A binder for this site on the energy transducer TonB from Xanthocytophaga flavus has several kinds of chemistry to satisfy at once. A β-strand offers backbone hydrogen bonds, nonpolar side chains lie on the surrounding strands, helices and loops, and among them sit charged groups that are costly to bury without a partner.

Target sequence: MPEFPGGVQAMHSFFKKNLQWPSNKTDIGGVVFVNFLIKPDGSIVEPGIAKGLTPDFDAEAIRVIKLMPNWIYPENPDETQLQGMRCSLPIRFSQK

Starting 72-residue minibinder: MMTEKEFEKRKLKIAEKYEKPGKEFYFLFMEKGDDVVIQRPEGDDSYTDEEIEEMRKEFKKLVKEFRESQKQ

Predicted complex (target, then binder):
Amino acid sequence: MPEFPGGVQAMHSFFKKNLQWPSNKTDIGGVVFVNFLIKPDGSIVEPGIAKGLTPDFDAEAIRVIKLMPNWIYPENPDETQLQGMRCSLPIRFSQK
Amino acid sequence: MMTEKEFEKRKLKIAEKYEKPGKEFYFLFMEKGDDVVIQRPEGDDSYTDEEIEEMRKEFKKLVKEFRESQKQ
């Protein structure tokens, strides 16, 4: 299975470090549900919003998805992995 | 008959069903053909293995249903 360098825990830390709260929002939070495709070379393509909150939160989620390092793909991928792996990720915006 | 929008809405609904306050970005849902893999942080004991397996089965059922609707 493709994996973020350092695993899901490192991915969680990456988003926590890189997500920025829109400066004009104080108590509106929630979850932005994003999709993306991981290609066999580890690159992230087709980032998109499956369910958004506001344009500001949605844009920030996409920005950080594009900042992800290349994922680590297995050295002998099977035929389903060779076509890429579609991923869904809930990104929670919380100030608390 | 299932649109991509409805498929994504149902995925979110499953995730919200299992979501617990205070957890951020701890579920990664990966579609591998008709199968679904869920990844979570190591050492996270907020969820039992049984809860994760139940969630995975719901996602797998939905993915299969979506793919079957696409074969018309």

All structures here are predicted and all binding outcomes are computed from their interfaces, with nothing measured. Each mutant is built on and compared with the incumbent, the best binder so far.

## Positions 25 and 39

Does F25D+Q39F make the binder bind better?

Prediction: No, it binds worse. In the starting binder, loop residue F25 grazes target P90, and Q39 on the second strand rests against target V8. The mutant cannot be placed reliably on the target, so there are no new contacts to read, and neither mutation can be blamed alone. Both are dropped.

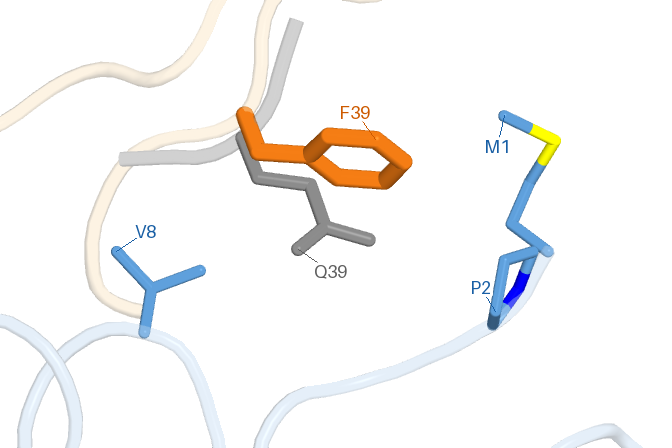
Q39F near target M1, P2 and V8, with the old side chain gray, the new one orange and target residues blue. Throughout, dashed lines are the polar contacts of just the one model drawn; the text counts only contacts that most of the models share.

## Position 25

Does F25M sacrifice binding strength?

Prediction: No, strength is preserved. Methionine brushes target P90 much as the ring does, and just reaches target R92, while binder A15 gains contact with target F33. One nonpolar side chain seems able to stand in for another here. The starting design remains the incumbent.

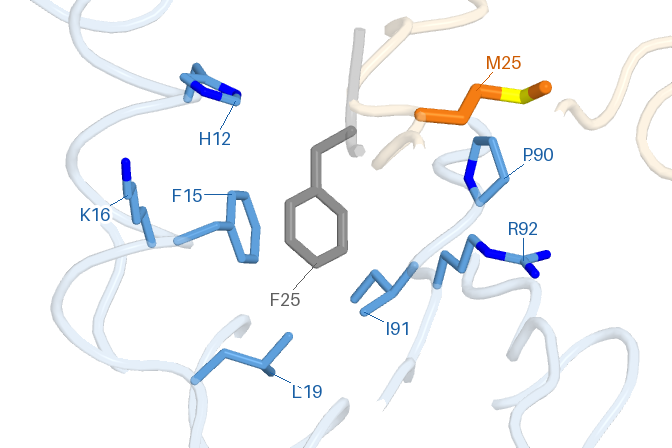
F25M with target residues including F15, P90 and R92.

## Positions 24 and 27

For someone choosing what to order, does E24D+F27D bind better or worse than the incumbent?

Prediction: Worse; binding drops. In the incumbent's loop, E24 lies against target R92 and F27 skims target S88, L89 and P90. The pair shortens one acid and turns a ring into another, and no dependable bound arrangement emerges. Charge beside a nonpolar surface may be costly, but the two effects cannot be separated. Neither mutation is kept.

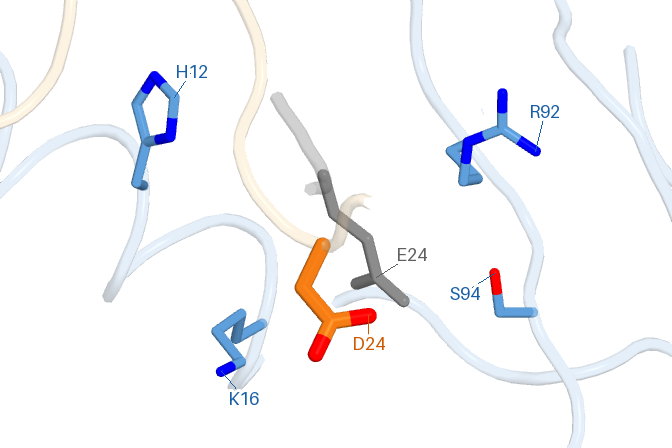
E24D with target H12, K16, R92 and S94.

## Positions 12 and 40

Does L12V+R40Y improve binding?

Prediction: Yes, binding goes up. On the binder's first helix, V12 keeps leucine's contacts with target F33 and K51 and adds A50. Binder A15 and E16 now meet target F33, and binder E19 meets target V31, although binder E8 leaves target A50 and binder K11 loses its hydrogen bond to target S88.

Loop position 40 only grazes target V8 with either side chain. The smaller valine may let the helix settle against the target's sheet, but the gain belongs to the pair, which is carried forward.

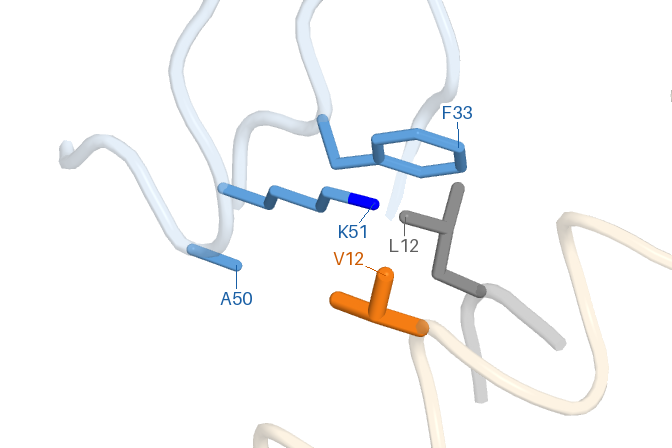
L12V with target F33, A50 and K51.

## Threonine at position 8

Does E8T cost binding strength?

Prediction: No, strength holds about level. This first-helix residue trades a hydrogen bond to target N35 for packing against target A50. Binder K11 regains its bond to target S88, and binder F25 and L28 reach target F15 and F36, respectively. These additions bring no clear benefit, so E8 stays.

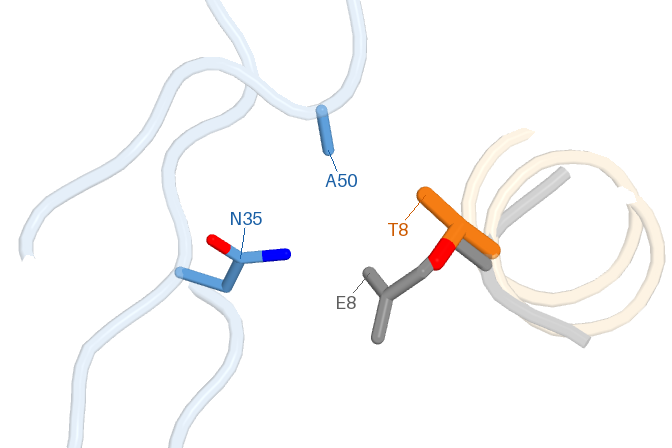
E8T with target N35 and A50.

## Position 23

As a candidate to order, is K23F a better or worse binder than the incumbent?

Prediction: Neither, it is about the same. Both versions of this loop residue lean on target H12. F23 adds a hydrogen bond to target R92, but through its backbone, which needs no aromatic ring. Contacts elsewhere are both gained and lost, and the incumbent stands.

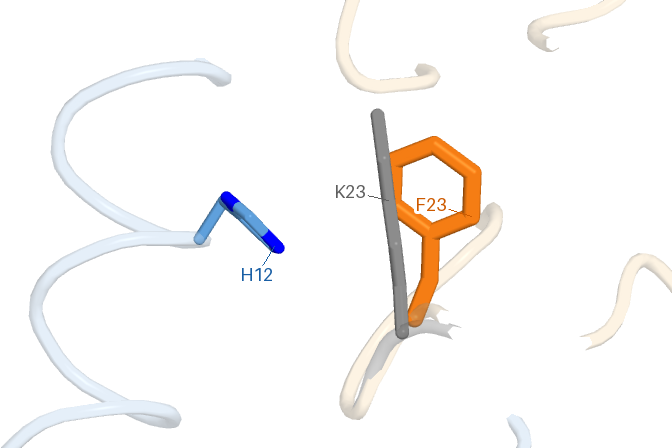
K23F beside target H12.

## Position 29

Does F29Y make the binder hold the target more tightly?

Prediction: No, binding stays about the same. Either residue on the binder's first strand lies against target S88 and pairs with it backbone to backbone, a bond that an added hydroxyl need not disturb. Binder Y26 gains contacts with target V31, P90 and R92, while others disappear, including that of binder L28 with target L89. F29 is retained.

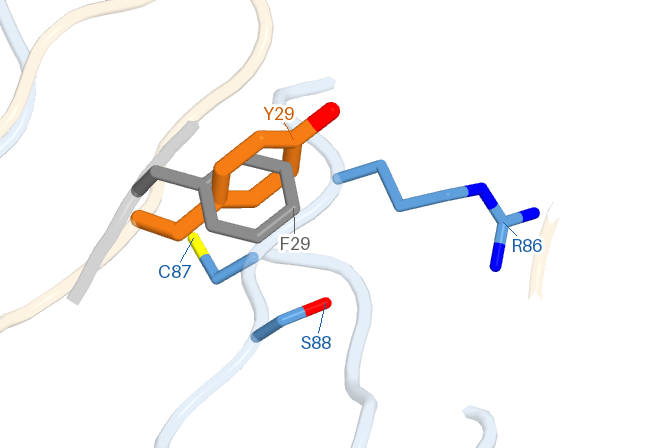
F29Y with target R86, C87 and S88.

## Positions 39 and 42

Does Q39E+E42D give up binding strength?

Prediction: No, strength is roughly preserved. Binder Q39 touches target V8 and hydrogen-bonds to the backbone of target P2. Glutamate, which lacks the amide donor, loses that bond and only skims V8. At binder loop position 42, either acid hardly reaches target Q9. The bond to P2 appears dispensable, but the pair is not adopted.

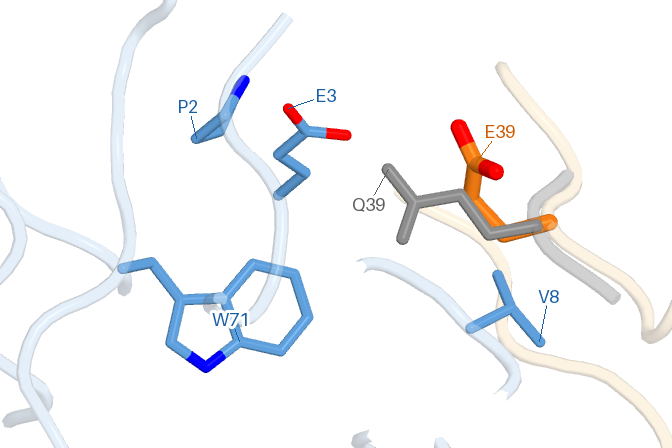
Q39E with target P2, E3, V8 and W71.

## Glutamate at position 32

Would ordering K32E give a better or worse binder than the incumbent?

Prediction: Neither, the two are about equal. K32, on the binder's first strand, forms a salt bridge with target D78 and lies along target M1, Q81 and M85. Reversing the charge removes the bridge, keeps the M85 contact and makes a hydrogen bond to Q81. The bridge may be worth little, as is common where water competes for the charges. K32 stays.

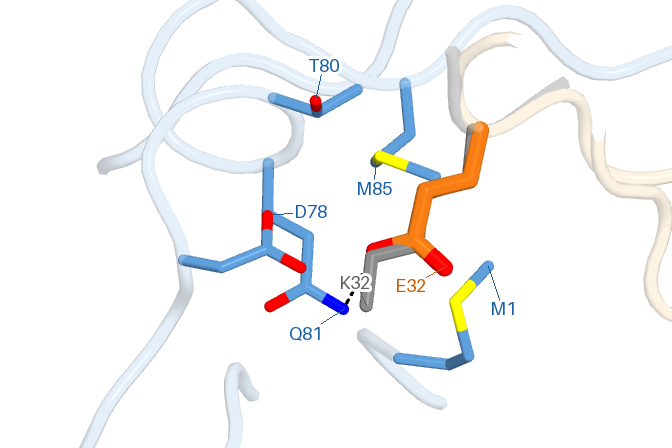
K32E with target M1, D78, T80, Q81 and M85.

## Positions 30 and 31

Does M30Y+E31Q strengthen binding?

Prediction: No, it binds worse. On the binder's first strand, M30 nestles among target M1, P2, M85 and C87. Tyrosine keeps three of these contacts and hydrogen-bonds to the P2 backbone. Next door, binder Q31 loses the backbone pairing that E31 makes with target R86. A bulkier ring might push the strand out of line, though neither mutation is tested alone. Both are dropped.

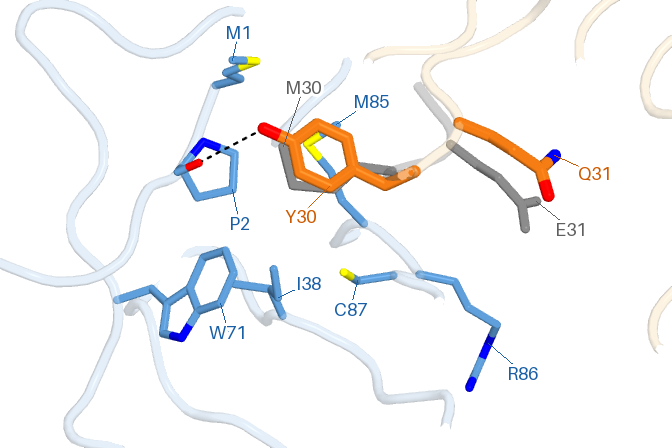
M30Y+E31Q with target residues including M1, P2, M85, R86 and C87.

## Position 37

Does V37M sacrifice any affinity?

Prediction: No, affinity is essentially preserved. Valine and methionine on the binder's second strand both touch target M1. The longer chain finds no further partner, which may explain why it adds nothing, and V37 remains.

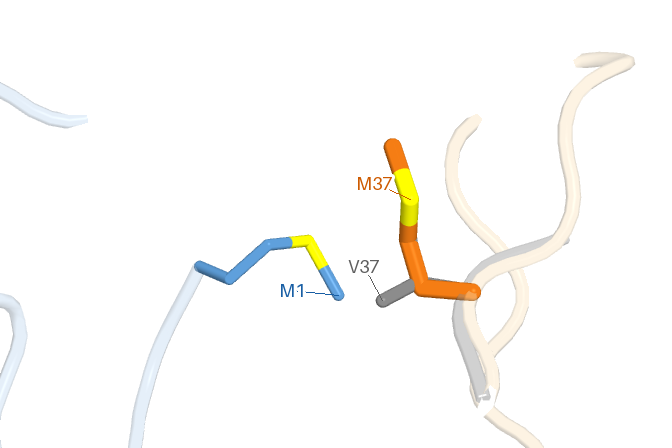
V37M beside target M1.

## Position 39

If Q39L is the one to be ordered, does it bind better or worse than the incumbent?

Prediction: Better; binding improves. Leucine gives up the hydrogen bond to target P2, keeps target V8 and reaches target W71. Binder K11 bonds to target S88 again, and binder E19 and F25 settle against target R92 and F15, respectively, while two other contacts lapse.

A branched hydrocarbon plausibly suits the nonpolar V8 and W71 better than glutamine or glutamate does. The earlier phenylalanine came with F25D, so the limit on size is unknown. Q39L joins the incumbent.

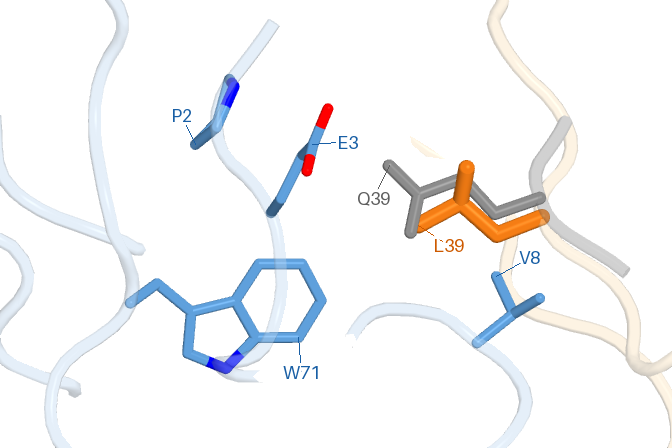
Q39L with target P2, E3, V8 and W71.

## Glutamine at position 8

Does E8Q help the binder bind?

Prediction: No, it binds worse. The hydrogen bond to target N35 survives, but binder P41 leaves target H12 and binder E42 loses its backbone bond to target Q9. The local contacts do not explain the drop, and loss of charge is a doubtful cause because neutral threonine is tolerated on the earlier incumbent. E8 stays.

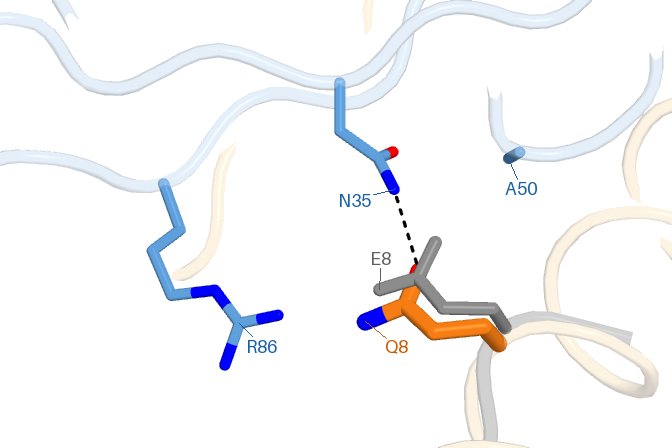
E8Q with target N35, A50 and R86.

## Serine at position 8

Does E8S sacrifice binding strength?

Prediction: No, strength is about the same. The short serine only brushes target N35 and A50, again suggesting that the N35 hydrogen bond is optional. Binder L28 leaves target C87, and binder E42 loses its bond to target Q9 here too, so that loss alone is unlikely to explain E8Q. The incumbent is unchanged.

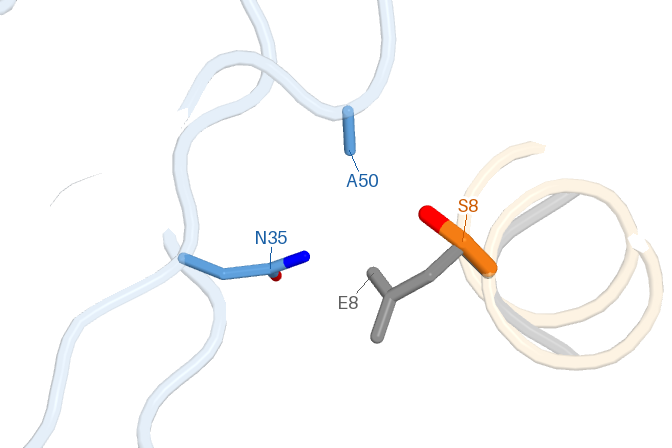
E8S with target N35 and A50.

## Position 21

Weighed for an order, does P21F bind better or worse than the incumbent?

Prediction: Better; binding rises. Proline in this binder loop scarcely reaches target R92, whereas phenylalanine packs against it. Binder E19 loses contact with target V31. Aromatic rings can lie favorably against arginine's flat, charged end, and removing proline may also free the loop, so either effect could contribute. P21F is carried forward.

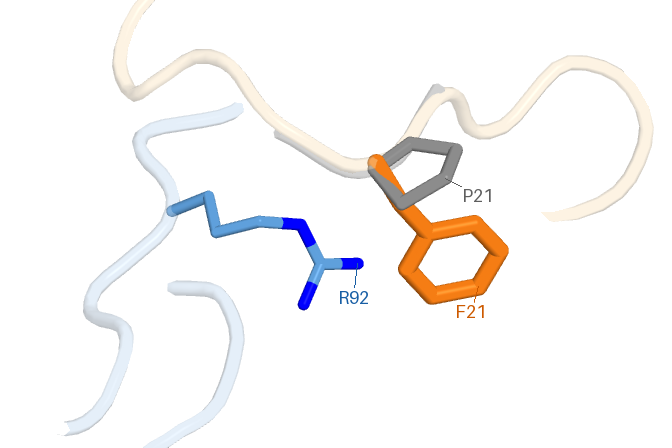
P21F beside target R92.

## Alanine at position 32

Does K32A make binding stronger?

Prediction: No, binding stays about level. Alanine loses the salt bridge to target D78 and makes only glancing contact with target M1, T80 and M85. Together with K32E, this suggests that the lysine contributes little despite its several partners. The mutation is not kept.

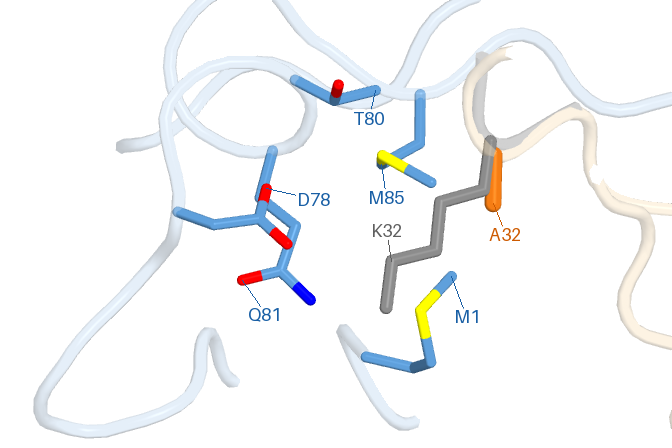
K32A with target M1, D78, T80, Q81 and M85.

## Position 24

Does E24I come at a cost in binding strength?

Prediction: Yes, a great deal of strength is sacrificed. This loop residue keeps its backbone pairing with target R92, but moves from target L19 to F15 and K16 and adds a backbone bond to target H12. Binder L28 swaps target F36 for M11, and binder L39 loses target W71, although binder V12 and F25 gain contacts. Isoleucine may draw the loop toward the target's helix at the expense of packing elsewhere. E24 stays.

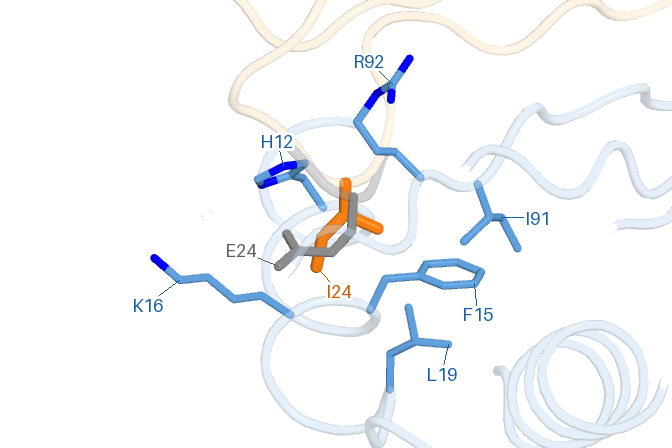
E24I with target residues including H12, F15, K16, L19 and R92.

## What does this target want from a binder?

The best design overall carries L12V+P21F+Q39L+R40Y and is predicted to bind far better than the start, with a confidently modelled interface.

Final sequence: MMTEKEFEKRKVKIAEKYEKFGKEFYFLFMEKGDDVVILYPEGDDSYTDEEIEEMRKEFKKLVKEFRESQKQ

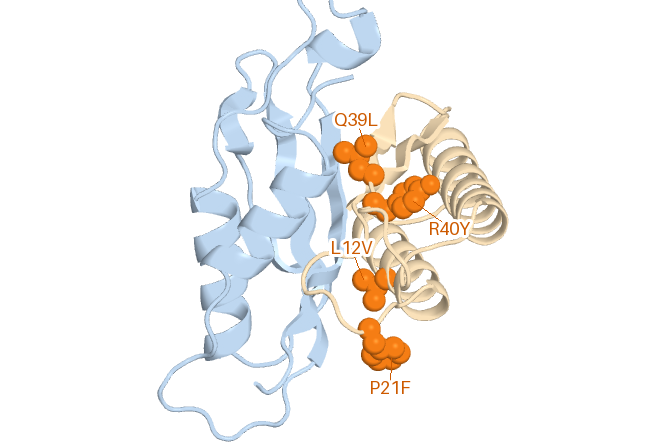
The final complex, with the target pale blue, the binder pale orange and the side chains that differ from the start as orange spheres.

The predictions favor a binder strand that pairs through the backbones of F29 and E31 with target S88 and R86, supported by nonpolar side chains. Binder L28 meets target F36, W71, C87 and L89, binder M30 meets target M1, P2, M85 and C87, and binder F25 covers target M11, H12 and F15.

Around that core, they favor leucine at binder position 39 against target V8 and W71, and phenylalanine at 21 against target R92, which also forms a salt bridge with binder E19. Compact valine at 12 fits over target F33 and K51, though its benefit is seen only together with R40Y.

Binder positions 23, 25, 29 and 37 accept the single substitutions tried, and 32 needs no particular charge. Position 8 tolerates threonine or serine, but glutamine lowers predicted binding. The predictions argue most strongly against E24I. They also disfavor M30Y+E31Q, which loses part of the strand pairing, and both pairs that put aspartate in place of binder F25 or F27.